# Editing a minibinder against aminoglycoside N(6')-acetyltransferase type 1

Target, aminoglycoside N(6')-acetyltransferase type 1: MRIEQATDEHLEAWMRLRTELWPDSSFEHHRAELAQFRANANAVAFLAIDSAGHVVGFAEATLRHDYVNGCETSPVLFLEGIYVLSEHRREGAAGALCQAVADWGLAAGCTEFASDALIDNLASHAFHAALGFVETKRVVYFRKLL

Starting binder: MEIDFDALRRRVEESRGSGISEAEVRAALGAIRAAEAVFMSGDSSRKEQDRQRALDNKDYLLRLARERGTLAFFLPLIEEEER

Backbone model:
């Protein structure tokens, strides 16, 4: 298992994994987002690659200069998404991806590493806890249509 | 009517040195970026997270603007994003 910063070499595999994490977005939307992502100096992606050369996971992160709930510094290293194929889910791949992101953010001067998840996504909550994140806040929104 | 996020950013940038602090400029630019992400999201799960970020940034900007007496400048920007 090795971790590489994402490049054009594995773009199709990266997009397919992205589609599994965010299935409601079309392949075209993912392609457009990856083009923008690759041009953004405040963004990074890492790929987990197995010994056979297959991409088995990815992580995407940004440097956020806006307000990040639960944080006190700027910029904040923010984990935008992380996914490992179910048959390759071991703490080694996700942890290695997370560490690569952390190293990138440290080099950029960040001292806070944050993420979020929907309040009812218990699997994501457990996943973040396993990676060492500590829950800070929960928010409930209300809307009334007129 | 479509929101012109570039115009909103320009209005905020042009306010530098006109009684608007750097903290307020950063908060407003952050709020604009977060609102733009909601419009650009193509994933329903990610769209909810983006909406939460937009609300967090808006709330922070409003709190800061109240403390500094600059609500009259920022309320129109916020209202264009919502209505």

Every structure and outcome described here came from a model's prediction, not from an experiment.

1. Introducing N57D into the starting binder, the initial template, sharply lowered its predicted affinity. Asn57, on binder helix 3, had rested against target Asp66 and Tyr67, hydrogen bonding to Asp66 and the Tyr67 backbone. The edited binder could not be placed reliably. Aspartate lacks the amide's hydrogen bond donor, and its charge was probably repelled by Asp66.

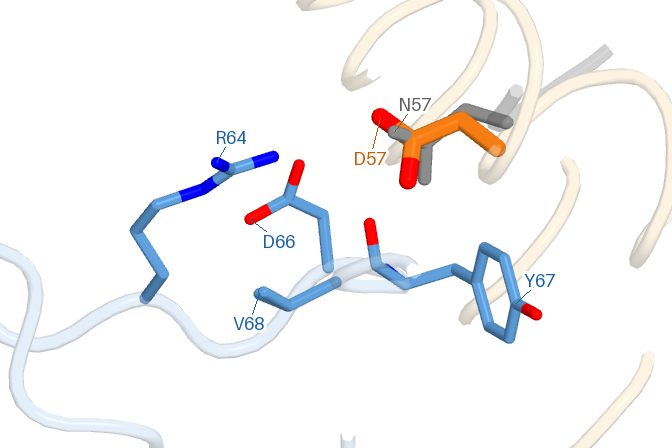
N57D laid onto the template's pose, with the old side chain gray, the new one orange, and target Arg64, Asp66, Tyr67 and Val68 blue. The close-ups each come from a single predicted structure, whose polar contacts are dashed; the text follows the consensus of the predictions, so the two can differ.

2. The design carrying G42Q, Q49Y and R53Y was predicted to be a much worse binder. Binder loop residue Gly42 had only grazed the target. On helix 3, Gln49 had hydrogen bonded to the backbone of target Asp116, and Arg53 had formed salt bridges with target Glu80 and Asp116. No dependable complex emerged. Bulky, neutral tyrosines may have suited this acidic patch poorly, although the edits were not separated.

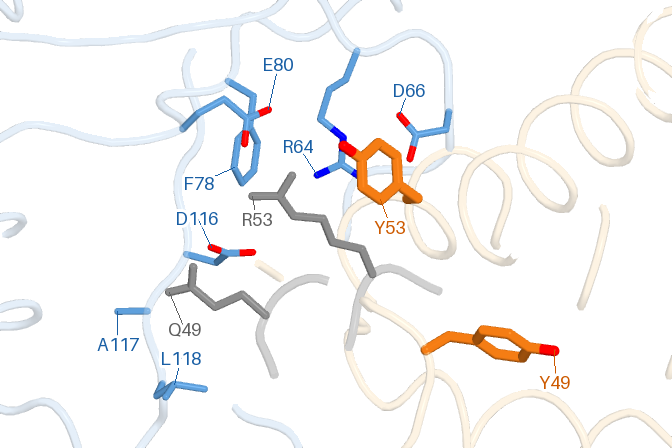
R53Y and Q49Y on the template's pose, with target Arg64, Phe78, Glu80, Asp116 and Leu118.

3. Together, S45W, L55V and Y60V were expected to strongly disfavor complex formation. Along binder helix 3, Ser45 had brushed target Leu118, while Leu55 and Tyr60 had leaned on target Tyr141 and Tyr67, respectively. The binding mode became uncertain. Valines reach less far and suit helices poorly, and tryptophan needs much more room than serine, so any of the edits could have contributed.

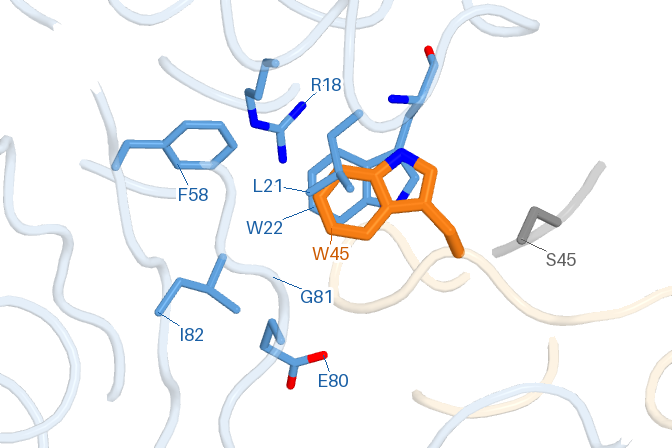
S45W on the template's pose, with target Arg18, Leu21, Trp22, Phe58 and Glu80.

4. Introducing L55F into helix 3 raised the binder's predicted affinity. Like leucine, phenylalanine packed against target Tyr141, but its flat ring plausibly made a better partner for the tyrosine. The binder shifted, losing the packing of its Arg46 on target Trp22 and its Asp56 on target Tyr67. This design became the template.

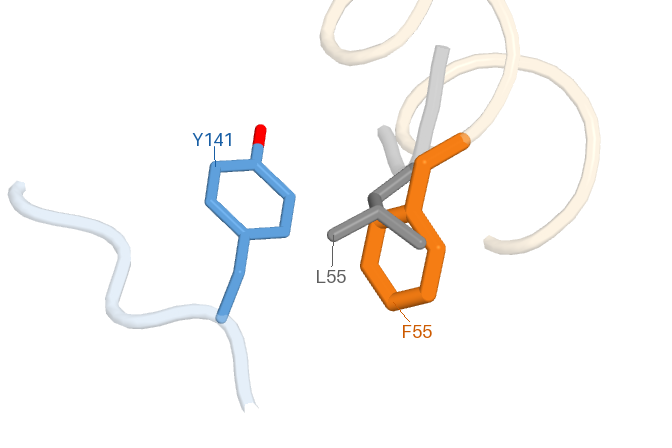
L55F beside target Tyr141.

5. With R26N, the design was modelled as a far weaker binder. Arg26, on binder helix 2, had made no consistent contact with the target, yet the edit left no trustworthy pose. The contacts did not explain this result.

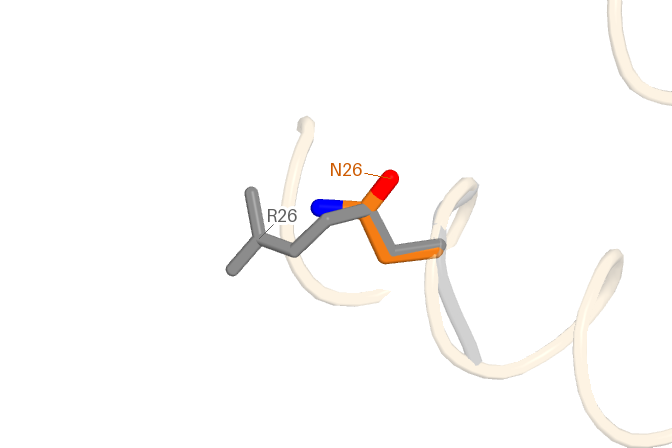
R26N on the template's pose, with no target residue close enough to draw.

6. D56E was predicted to disfavor complex formation. Asp56, on binder helix 3, had hydrogen bonded to target Asn69 and Tyr141, whereas glutamate lay against target Tyr67 instead. Since the charge was unchanged, the extra methylene probably carried the carboxylate past its partners.

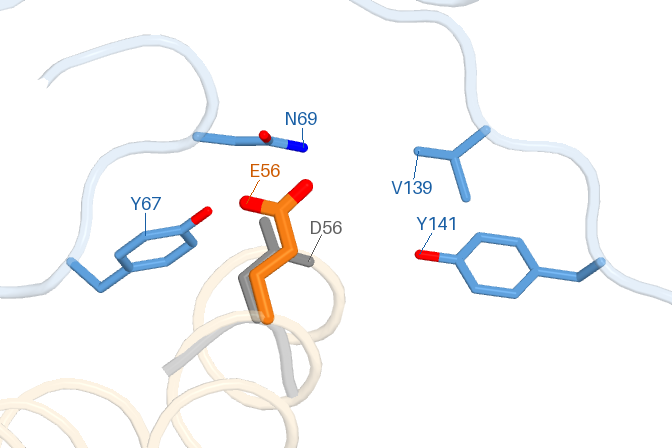
D56E with target Tyr67, Asn69, Val139 and Tyr141.

7. Introducing D50Y into helix 3 greatly raised the computed affinity. Neither side chain touched the target steadily, but the pose moved. Binder Arg26 now met target His65, and binder loop residue Asp43 packed against target Trp22 and hydrogen bonded to the backbone of target Asp24. The benefit therefore seemed indirect, perhaps arising from the new seating or from removing a negative charge near an acidic site. This design, carrying L55F and D50Y, became the template.

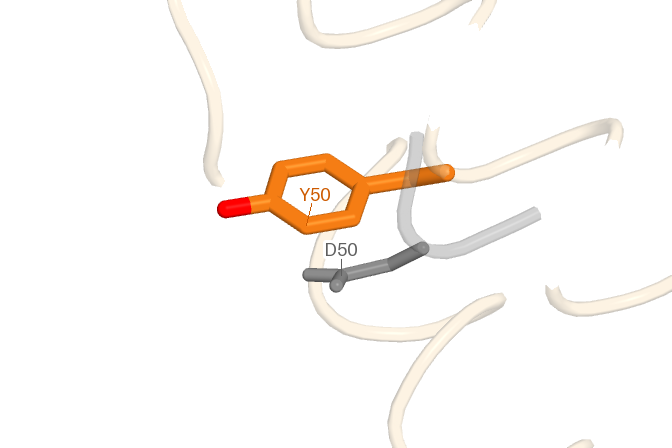
D50Y, with no target residue near enough to show.

8. The combination of R9K, R26N and F55L gave what was predicted to be a much poorer binder. Binder Arg9, on helix 1, had no lasting target contact, but Arg26 had engaged target His65 and hydrogen bonded to target Ser74, and Phe55 had lain against target Tyr141. The complex became poorly defined. Shortening residue 26 and removing the ring at 55 were both plausible causes.

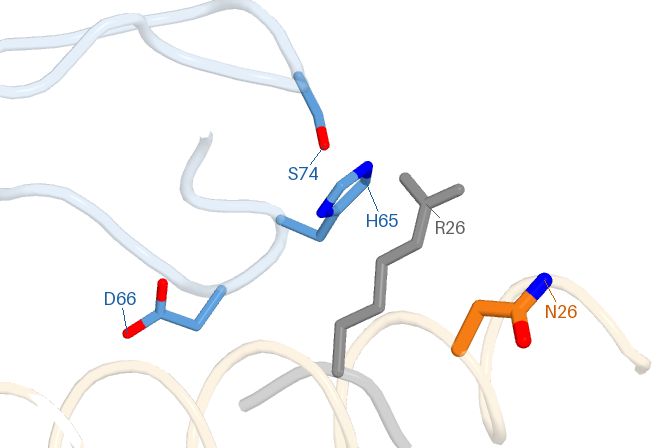
R26N on the template's pose, with target His65, Asp66 and Ser74.

9. S41K, R46I and R53Q together were computed to weigh heavily against complex formation. Binder loop residue Ser41 had skimmed target Glu33. On helix 3, Arg46 had packed against target Trp22 and formed a salt bridge with Glu33, while Arg53 had paired with target Glu80. No reliable arrangement remained, possibly because neither isoleucine nor glutamine could replace those charge pairs.

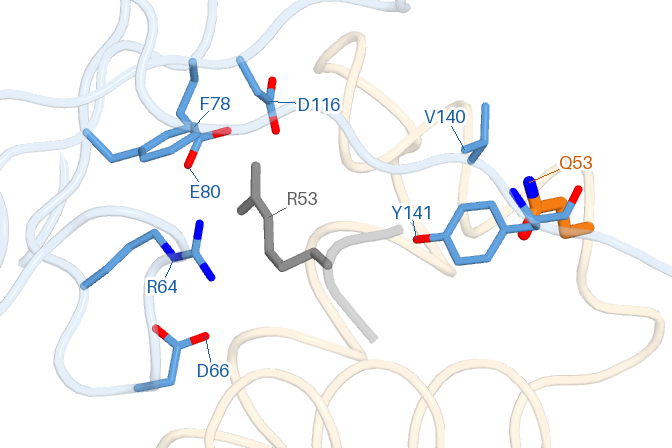
R53Q on the template's pose, with target Arg64, Asp66, Phe78, Glu80 and Asp116.

10. Introducing R26N alone into the current template sharply lowered predicted affinity. The binder's position became uncertain, and the short asparagine may have been unable to reproduce arginine's hold on target His65 and Ser74. That could be only part of the explanation, because the edit had been costly in design 5, before those contacts existed.

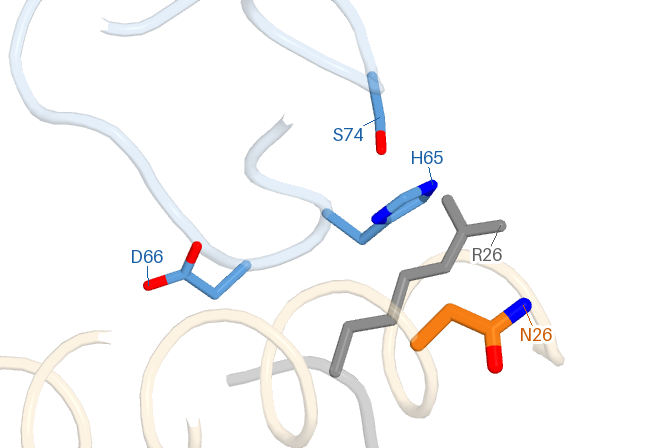
R26N overlaid on the template's pose near target His65, Asp66 and Ser74.

11. The F55L design was modelled as a far worse binder. Leucine still reached target Tyr141, and binder Arg53 gained packing against target Phe78. However, binder Arg26 left target His65, and binder Asp43 lost its packing on target Trp22 and its hydrogen bond to target Asp24. As in design 4, the ring was preferred, and here it appeared to support contacts well beyond its own.

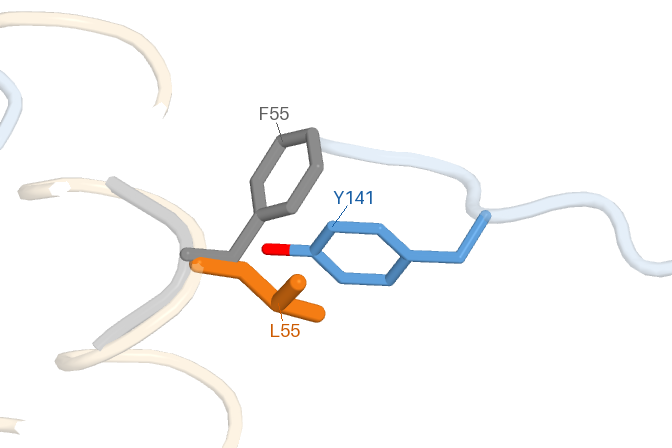
F55L beside target Tyr141.

12. Q52F was expected to strongly disfavor complex formation. Gln52, on binder helix 3, had also rested against target Tyr141, but phenylalanine here yielded no credible pose. A ring that suited position 55 may have been too bulky or too nonpolar one helical turn away.

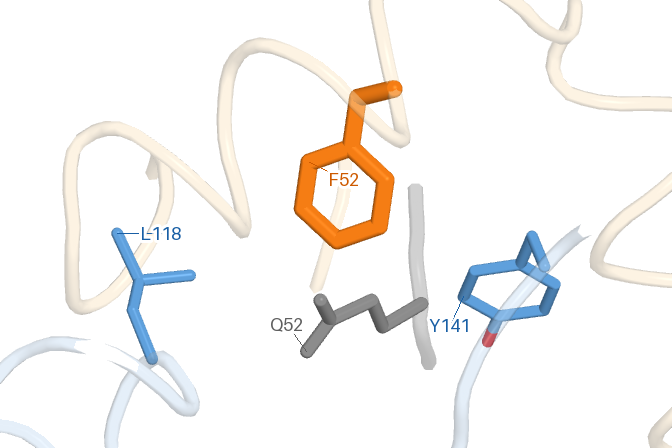
Q52F on the template's pose, with target Leu118 and Tyr141.

13. Introducing E48H into helix 3 lowered the modelled affinity. Binder Glu48 had packed against target Leu118, which histidine only grazed. The binder shifted, bringing its Ser44 to target Glu33 and its Ser45 to target Asp24 and Ser25. These new contacts apparently did not make up for those lost between binder Arg26 and target His65, and between binder Asp43 and target Trp22 and Asp24.

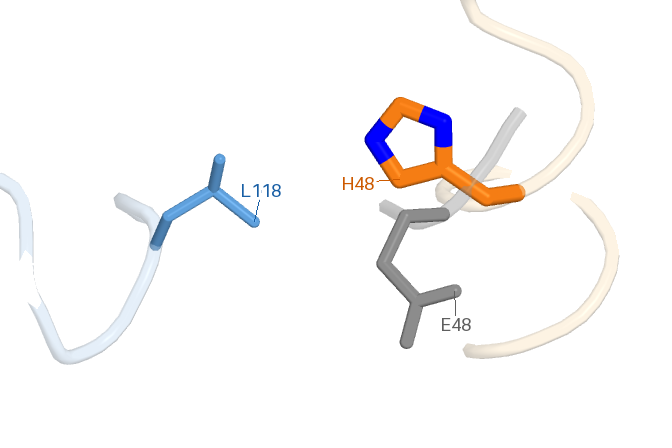
E48H beside target Leu118.

14. With S41A, R46S and D56K, the design was predicted to bind much more weakly. In the template, binder Ser41 had sat near target Glu33, Arg46 had engaged target Trp22 and Glu33, and Asp56 had touched target Tyr67 and Asn69. The edited binder found no convincing placement. Truncating the arginine or reversing the charge at 56 could have been responsible, but neither was tested alone.

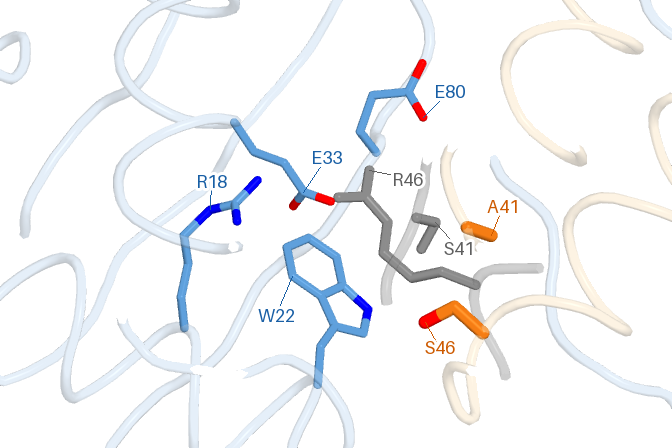
R46S and S41A on the template's pose, with target Arg18, Trp22, Glu33 and Glu80.

15. S41A by itself was predicted to disfavor complex formation. This binder loop residue exchanged a glancing contact with target Glu33 for one with target His29. Binder Arg53 gained packing against target Phe78, but binder Asp43 withdrew from target Trp22 and Asp24. The serine hydroxyl may have helped shape the loop that presented Asp43.

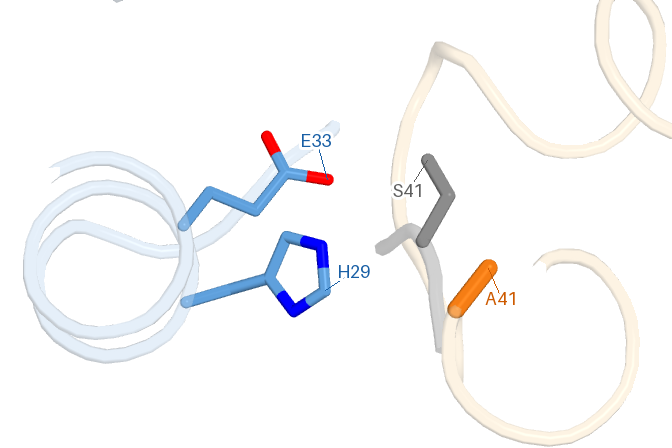
S41A with target His29 and Glu33.

16. Introducing Y60A into helix 3 greatly reduced the expected affinity. Binder Tyr60 had lain against target Tyr67, and with alanine the complex could not be modelled with confidence. A methyl group probably offered too little surface to replace the ring, consistent with the valine in design 3.

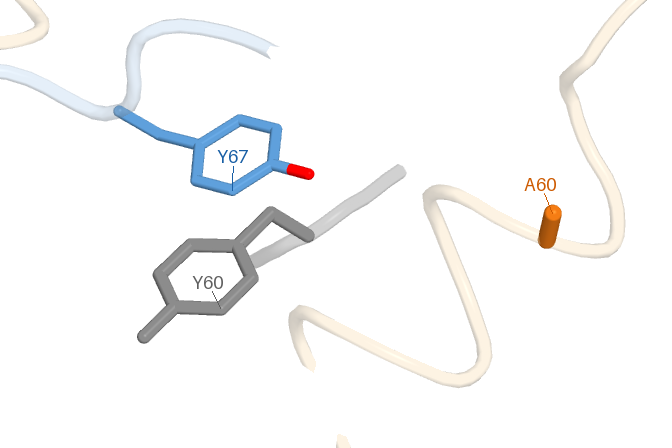
Y60A on the template's pose, with target Tyr67.

17. The R53E design was computed to be a far poorer binder. Binder Arg53 had formed a salt bridge with target Glu80 while packing against the like-charged target Arg64. Glutamate might have seemed a good partner for Arg64, but no dependable pose resulted. Repulsion from Glu80 and the nearby target Asp116 probably mattered more.

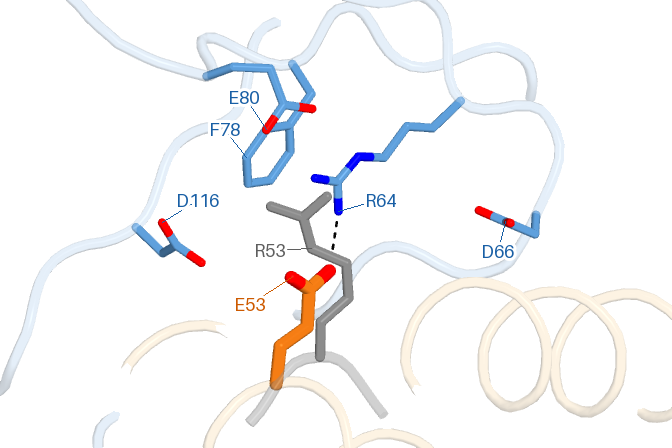
R53E with target Arg64, Asp66, Phe78, Glu80 and Asp116.

18. R26N, F39R and E81L together were predicted to favor complex formation. Binder Asn26 kept the packing against target His65 but not the hydrogen bond to target Ser74. Binder positions 39, on helix 2, and 81, on helix 4, made no steady contact with the target before or after. Because R26N alone had been costly, one or both accompanying edits presumably compensated, though the contacts did not show how. This design became the template.

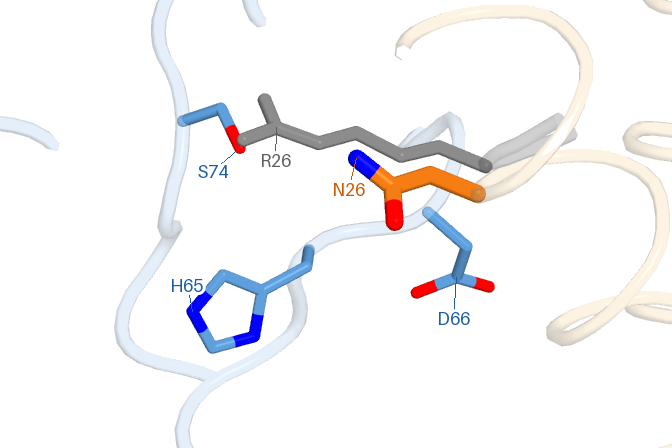
R26N with target His65, Asp66 and Ser74.

19. Introducing N57Y sharply lowered predicted affinity. Binder Asn57 had still been hydrogen bonding to target Asp66 and the backbone of target Tyr67, and tyrosine left the binding mode unresolved. Together with design 1, this suggested that the site needed a small, neutral amide.

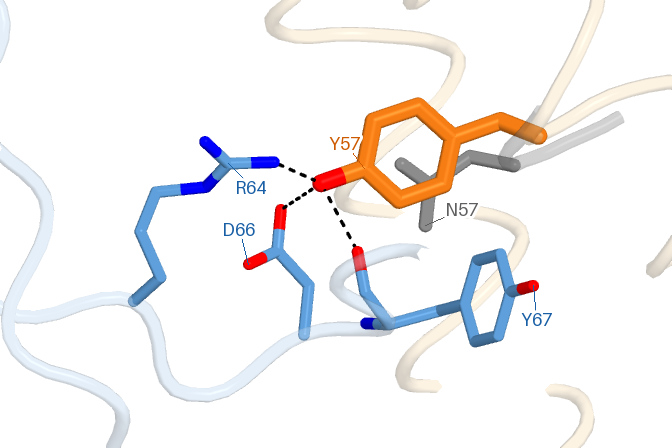
N57Y on the template's pose, with target Arg64, Asp66 and Tyr67.

The best design overall was design 18, which carried R26N, F39R, D50Y, L55F and E81L. Its interface was modelled with confidence, and it was predicted to bind far better than the starting binder.

Final binder: MEIDFDALRRRVEESRGSGISEAEVNAALGAIRAAEAVRMSGDSSRKEQYRQRAFDNKDYLLRLARERGTLAFFLPLIEELER

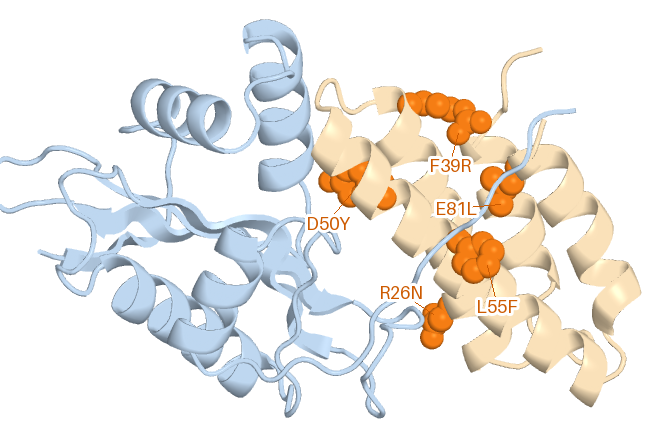
The whole final complex, with the target pale blue, the binder pale orange, and side chains that differ from the start as orange spheres.

Against this target, the predictions favored a binder whose helix 3 carried most of the interface, setting aromatic rings against tyrosines and positive charges against acids. Binder Phe55 suited target Tyr141, and binder Tyr60 suited target Tyr67, with smaller side chains disfavored at both. Binder Arg46 and Arg53 paired with target Glu80, and binder Gln49 hydrogen bonded to target Asp116, although of these only Arg53 was edited alone. The other polar positions on the helix appeared to need a close fit: asparagine at 57, aspartate over glutamate at 56, glutamine over phenylalanine at 52, and glutamate over histidine at 48.

The predictions also favored keeping binder Asp43 against target Trp22 and Asp24, an arrangement that binder Tyr50 and Ser41 seemed to support indirectly. At binder position 26, facing target His65, they preferred arginine to asparagine when that edit came alone, accepting asparagine alongside F39R and E81L. Above all, they argued against acids at binder positions 53 and 57, bulky rings at 52 and 57, and removal of the rings at 55 and 60.